Designing a minibinder against a cupin domain-containing protein

The target is a cupin domain-containing protein from a Candidatus Lokiarchaeota archaeon, and the binder is a helical miniprotein of 69 residues.

Target sequence: MIDGDNLIFKLKDKCLKSPKKEFFYGNIANKDIKNVYLGVGYLDEDESRWFSPGKGHEEILYLLEGKMEIEYQDKKEQLNEGEAFHASGKEKINIRNLTNERIFFVIAGGHTEIHAHSL

Starting binder: PPRPLTPAQRRAVRRKARDVERRLRAAKREGAGRYELFAIELELLNVIEELQNQGYDVDYEYAMELAGQ

The predicted pose of the binder on its target:
């Protein structure tokens, strides 16, 4: 276990201090976590950014609050509080805050079996 | 008030920031996943946090400015 942080990881606090506006809890912070990671991120008013899990990973974004526009393959959709979408590998989805307030979301991620087959 | 980095600390931060930036660029070219990129960035963030806990005036933006010099 890490230096006095026994059972509780203060993920949101770390996210708020992160210059990347996101932070993750997974194998780096706790070696007992093998295949999954949990992230928290946010977008301020009028912000957008790319959401992409990357090679060998898949992720689900769950919107905790507010409204978000998501754009994939030239299609635009609205994601509302309590809704989620899935992305895998190099898929890229643009996410944009549709509100006048900071909105938070959760990222549930993990390995895909692509790594096991690429040998 | 937070103390300025010493010259030695500034050089160490600059070196780490340059290393992290180089490794991020390489990883992105190979299509590394978001969590893998986070791991690289966290190395610098940890150095910064340790210095901040010791009372020094440094953040991520300043570290990256040092890398660009």
């Amino acid at each position: 276990m890490i230096d006095g942080d026994n059972l509780i990881f203060k993920l949101k606090d770390k996210c708020l201090k992160s210059p990347k506006k996101e932070f993750f809890y997974g194998n780096i912070a706790n070696k007992d976590i093998k295949n999954v990671y949990l992230g928290v991120g946010y977008l301020d008013e009028d912000e957008s950014r790319w959401f992409s899990p990357g090679k060998g990973h898949e992720e689900i974004l769950y919107l905790l609050e507010g409204k978000m526009e998501i754009e994939y393959q030239d299609k635009k959709e609205q994601l509302n509080e309590g809704e989620a979408f899935h992305a895998s590998g190099k898929e890229k989805i643009n996410i944009r805050n549709l509100t006048n307030e900071r909105i938070f979301f959760v990222i549930a991620g993990g390995h895909t079996e692509i790594h096991a087959h690429s040998l | 008030p937070p103390r300025p980095l010493t010259p030695a600390q500034r050089r160490a931060v600059r070196r780490k920031a340059r290393d992290v930036e180089r490794r991020l660029r390489a990883a992105k070219r190979e299509g590394a996943g978001r969590y893998e990129l986070f791991a690289i960035e966290l190395e610098l963030l940890n150095v910064i946090e340790e210095l901040q806990n010791q009372g020094y005036d440094v953040d991520y933006e300043y570290a990256m400015e040092l890398a660009g010099q």

The target's site combines strand residues, including Phe23, Phe24, Tyr37, His57 and Glu59, with loops bearing Pro19, Lys20, Asn27, Ile28 and Ser52 to Lys55. The binder meets it mainly through its second helix. All structures and binding effects here are computed estimates, still to be confirmed by experiment.

Each candidate carries edits to the template, the best binder so far. We begin from the starting sequence.

The binder bearing Gly31His + Glu36Gln + Phe38Leu is predicted to engage the target far less tightly than the template does. His31 keeps the backbone hydrogen bond to target Lys55, and Gln36 and Leu38 keep their predecessors' partners. Binder Arg34, however, loses its backbone bond to target Pro53. Leucine may fill the space beside the target's Phe23 and Phe24 less well than a flat ring.

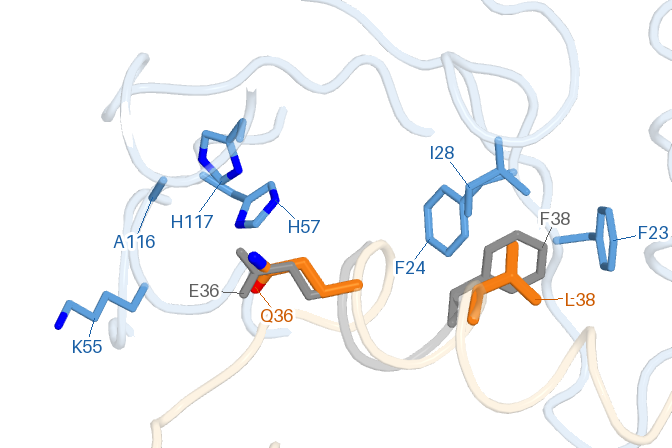
Phe38Leu and Glu36Gln near target Phe23, Phe24 and His57, with old side chains gray, new ones orange and target residues blue. In every panel, a dashed line is a polar contact in that particular model; the text goes by what most predictions agree on, which may be fewer bonds.

The model suggests that Tyr35Phe + Ala39Phe leaves affinity much lower than before. No reliable bound arrangement emerges. Phenylalanine lacks the hydroxyl with which Tyr35 can bond to the backbone of target Asn27 and Ile28, and a ring at 39 may crowd Ile28, where alanine fits.

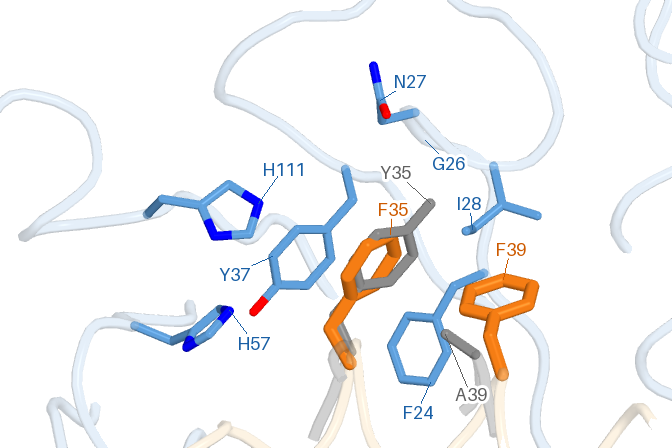
Tyr35Phe and Ala39Phe near target Phe24, Asn27 and Ile28.

The Glu36Gln + Phe38Tyr + Tyr60Trp variant is judged worse in predicted binding. Tyr38 adds a hydrogen bond to the backbone of target Phe24, but Trp60 lacks the old contact with target Lys20. Binder Arg34 also loses its bond to target Ser52 and sits near the like-charged target Arg49. A new hydrogen bond does not guarantee a net gain.

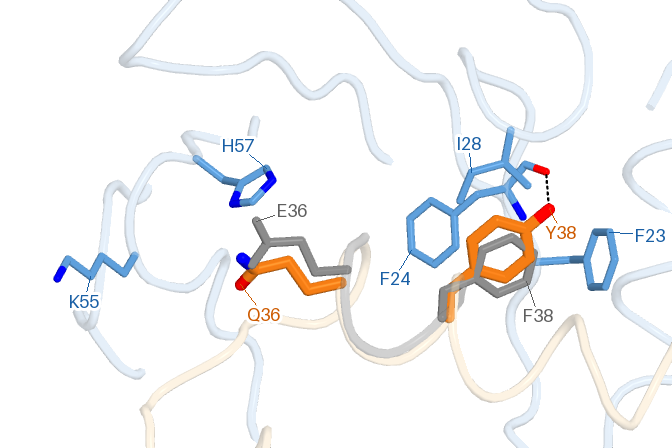
Phe38Tyr and Glu36Gln near target Phe23, Phe24 and His57.

With Glu30Ala + Tyr35Ile + Leu45Met, the binder is predicted to hold the target more tightly. Ile35 gives up tyrosine's hydrogen bonds but stays against target Phe24 and Tyr37 and reaches His57. The longer Met45 touches target Lys20 as well as Pro19, while position 30 only grazes target Lys55 either way. Nonpolar packing may compensate for the lost bonds. All three edits enter the template.

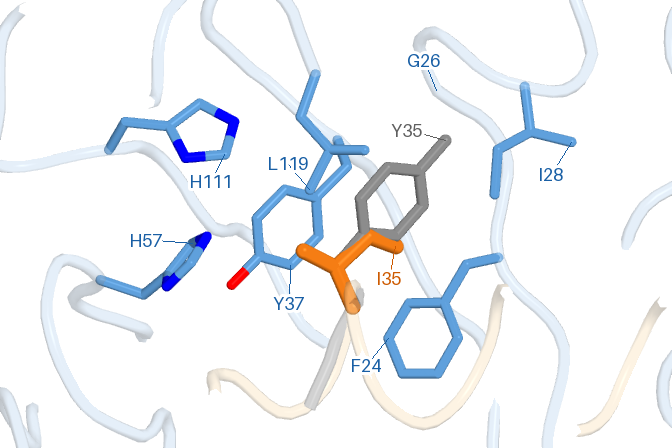
Tyr35Ile near target Phe24, Ile28, Tyr37 and His57.

Modelled affinity falls steeply with Ile35Leu + Glu41Trp + Met45Ala. Leu35 misses target His57, and Ala45 is too short to keep hold of target Pro19 and Lys20. Trp41 spreads over target Pro19, Lys20 and Phe23 but forfeits the salt bridge to Lys20. Its extra surface apparently cannot offset these losses.

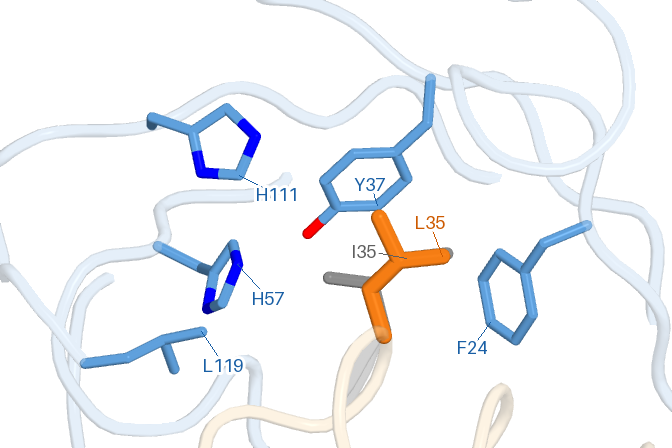
Ile35Leu near target Phe24, Tyr37 and His57.

The predicted binding of Gly33Gln + Arg34Trp is judged far worse. The model finds no convincing placement for it. In the template, Gly33 skims the target's Pro53 to Lys55 loop, and Arg34 forms salt bridges with target Glu22 and Glu59. Tryptophan cannot replace these, and either larger residue may lack room.

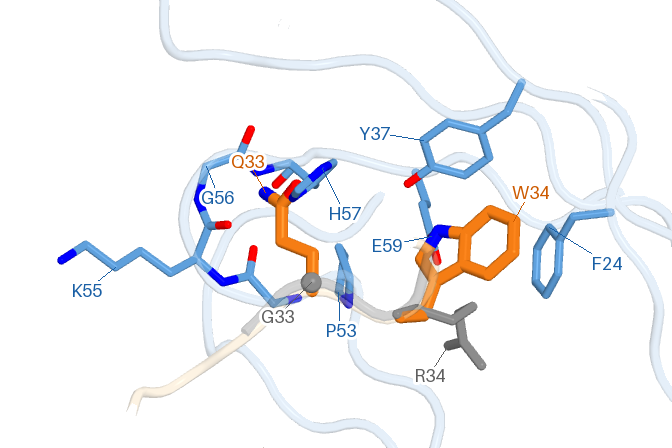
Arg34Trp and Gly33Gln, laid onto the template's pose, near target Pro53, Gly54 and Glu59.

The binder carrying Arg34Asn + Asp57Ala is expected to engage the target more tightly than the template does. Asn34 surrenders the salt bridges, yet hydrogen-bonds to target Glu59 and the backbone of target Ser52. A compact polar group may suit this spot, though removing the charge at binder position 57 could also help, even without steady target contact. Both edits are carried forward.

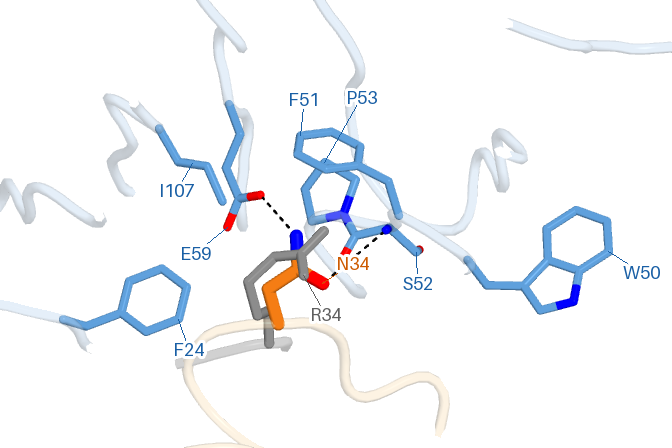
Arg34Asn near target Phe24, Ser52 and Glu59.

The model suggests that Gly33Ala + Glu36Trp leaves affinity far lower. Ala33 presses against target Gly54 and His57, while Trp36 only brushes His57, on which glutamate rested. Binder Asn34 loses its hydrogen bonds to target Ser52 and Glu59, hinting that added bulk nearby displaces it.

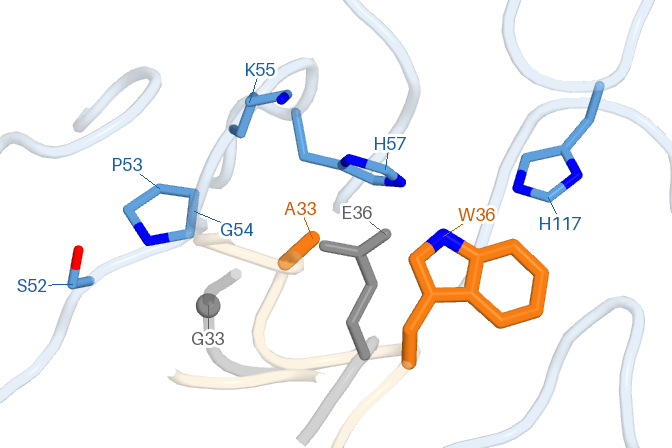
Gly33Ala and Glu36Trp near target Ser52, Gly54 and His57.

Asn34His + Glu36Asp is judged worse in computed binding. His34 still bonds to target Glu59 and adds contact with target Phe24 and Phe51, but retains only the backbone-to-backbone link with target Ser52. The shorter Asp36 hardly reaches target His57. Either loss could explain the decline.

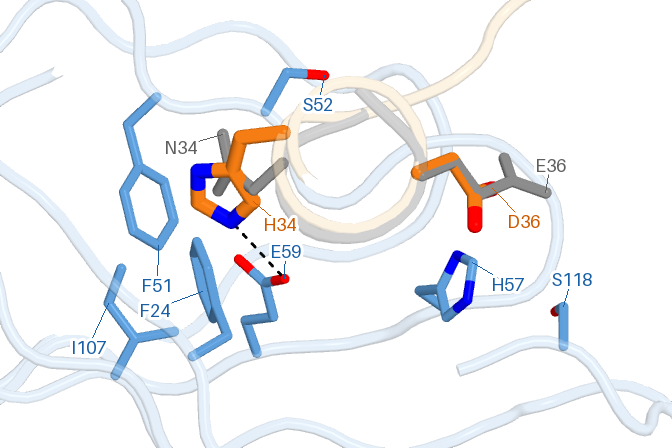
Asn34His and Glu36Asp near target Ser52, His57 and Glu59.

With Asn34Ile + Met45Phe, the binder is predicted to engage far less tightly. No dependable complex is obtained. Isoleucine's side chain cannot hydrogen-bond to target Ser52 or Glu59, and a rigid ring may fit target Pro19 less well than flexible methionine.

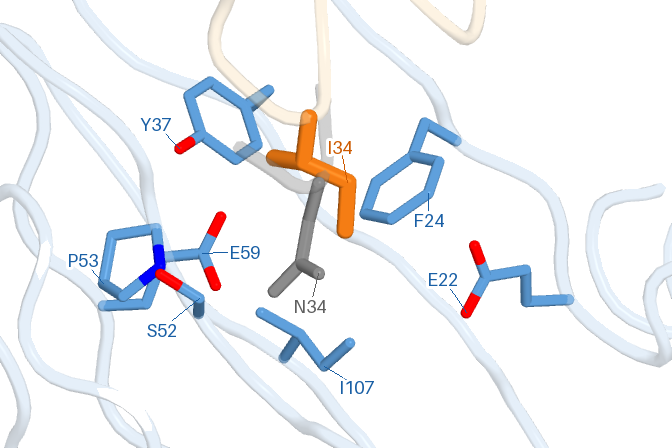
Asn34Ile near target Phe24, Ser52 and Glu59.

Modelled affinity drops sharply with Glu36Ile + Phe38Leu. Ile36 still meets target His57, but Leu38 keeps target Phe23 while losing Phe24. Binder Asn34 trades target Glu59 for Glu22. The ring at 38 may therefore help seat the surrounding helix.

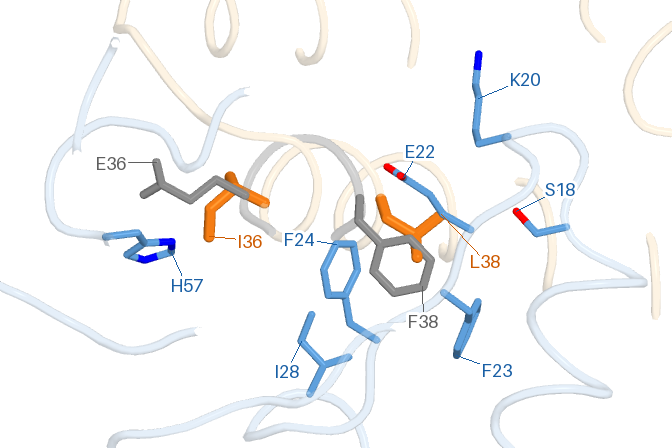
Phe38Leu and Glu36Ile near target Phe23, Phe24 and His57.

The Phe38Leu + Leu42Glu variant is judged far worse in predicted binding. Glu42 gains a salt bridge to target Lys14 but places a charge by target Phe23, where leucine lay. The binder shifts, Leu38 picks up target Lys20 and Glu22, and Asn34 loses its bonds to target Ser52 and Glu59. The new contacts seem a poor exchange.

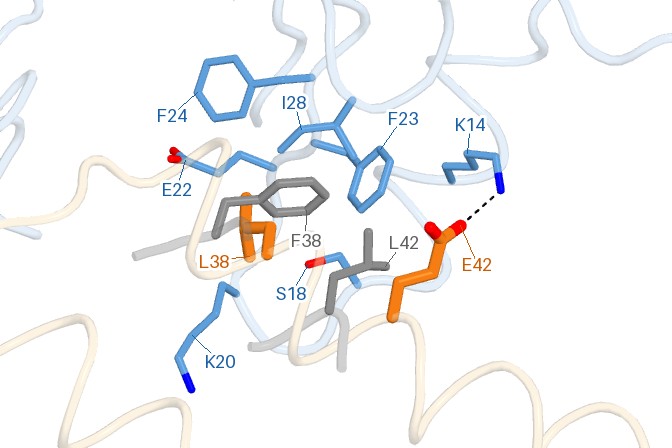
Phe38Leu and Leu42Glu near target Lys14, Phe23 and Phe24.

The binder bearing Glu36Gln + Phe38Asp is expected to hold the target much less tightly. Its position on the target cannot be modelled with confidence. Aspartate replaces the ring lying against target Phe23 and Phe24 with a small charged group, which is probably costly to bury.

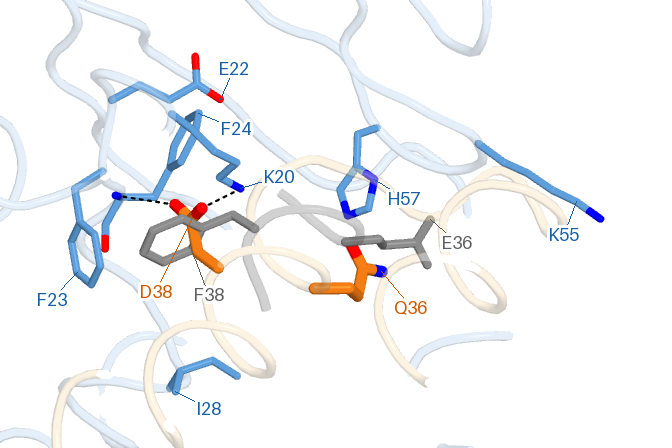
Phe38Asp and Glu36Gln near target Phe23, Phe24 and His57.

The model suggests that Ile35Tyr + Tyr60Trp leaves affinity higher than before. The restored Tyr35 hydrogen-bonds to target Asn27 and Ile28 while lying against Phe24 and Tyr37. Trp60 covers target Pro19 and Lys20, as tyrosine did, and binder Phe38 and Met45 regain target Ile28 and Lys20, respectively. Both edits join the template. Tyrosine leaves position 35 in one improvement and returns in another, so the accompanying edits matter when assigning credit.

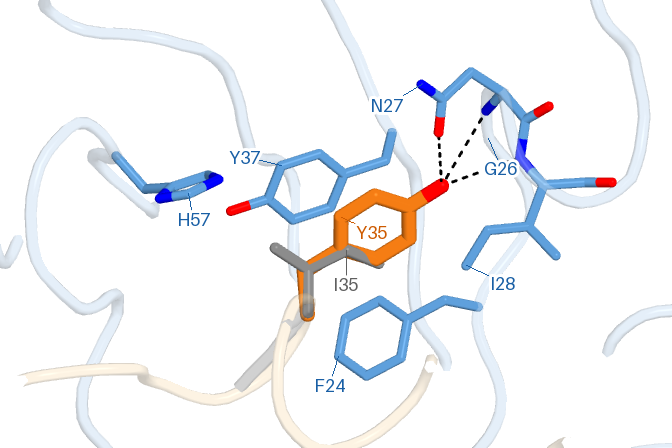
Ile35Tyr near target Phe24, Asn27, Ile28 and Tyr37.

Predicted binding is judged worse for Tyr35Met + Glu41His. Met35 keeps target Phe24 and Tyr37 but loses the hydrogen bonds to Asn27 and Ile28. His41 touches target Lys20 without a salt bridge. Both edits remove polar interactions, which plausibly explains the result.

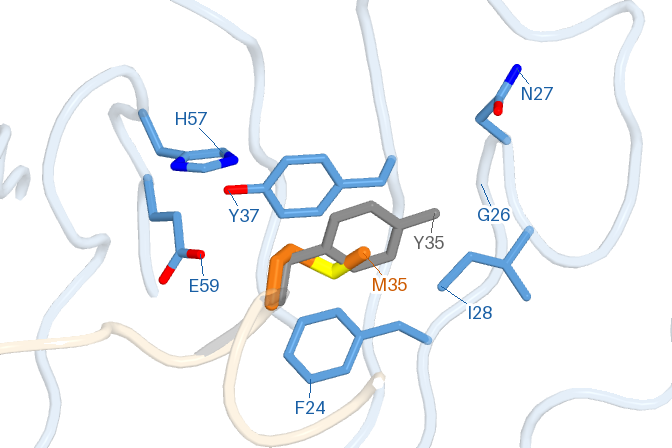
Tyr35Met near target Phe24, Asn27, Ile28 and Tyr37.

The binder with Gly31Tyr + Trp60Ala is predicted to engage less tightly than the template does. Tyr31 preserves the backbone bond to target Lys55 and reaches target Lys90. Ala60 retains target Pro19, but both it and binder Met45 lose target Lys20. The lost cover on that loop may outweigh the new contact.

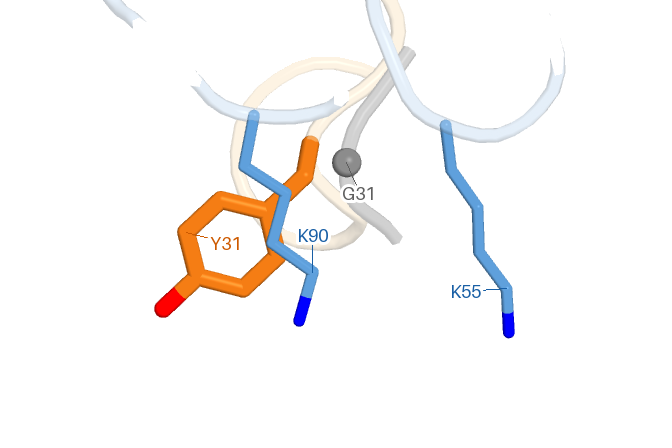
Gly31Tyr near target Lys55 and Lys90.

The best design overall differs from the start by Glu30Ala + Arg34Asn + Leu45Met + Asp57Ala + Tyr60Trp. Its predicted binding is far better, and its interface is modelled with confidence.

Final binder: PPRPLTPAQRRAVRRKARDVERRLRAAKRAGAGNYELFAIELELMNVIEELQNQGYAVDWEYAMELAGQ

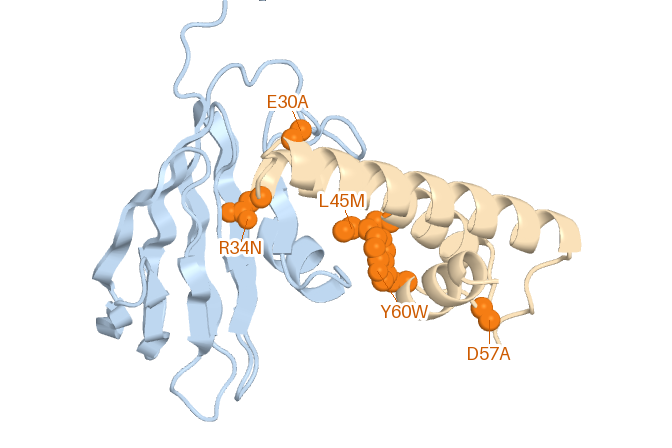
The whole final complex, with the target pale blue, the binder pale orange and side chains that differ from the start as orange spheres.

Since no edit is tested alone, the lessons are inferences. The predictions favor a nonpolar center, with binder Phe38 and Leu42 against the target's Phe23 and, for Phe38, its Phe24 and Ile28. Beside it they favor a compact hydrogen-bonding residue at 34, asparagine, for target Ser52 and Glu59. Position 35 needs to cover target Phe24 and Tyr37: isoleucine can serve, while tyrosine also bonds to Asn27 and Ile28. Target Pro19 and Lys20 appear to want methionine at 45 and an aromatic ring at 60, with Glu41 pairing with the lysine. The backbone at binder position 31 holds target Lys55.

The predictions discourage leucine or aspartate at 38, charge at 42, bulky nonpolar groups at 34 or 39, and trimming 45 or 60 to alanine. They also favor leaving Gly31, Gly33 and Glu36 alone, and avoiding new contacts that come at the expense of the hydrogen bonds at 34.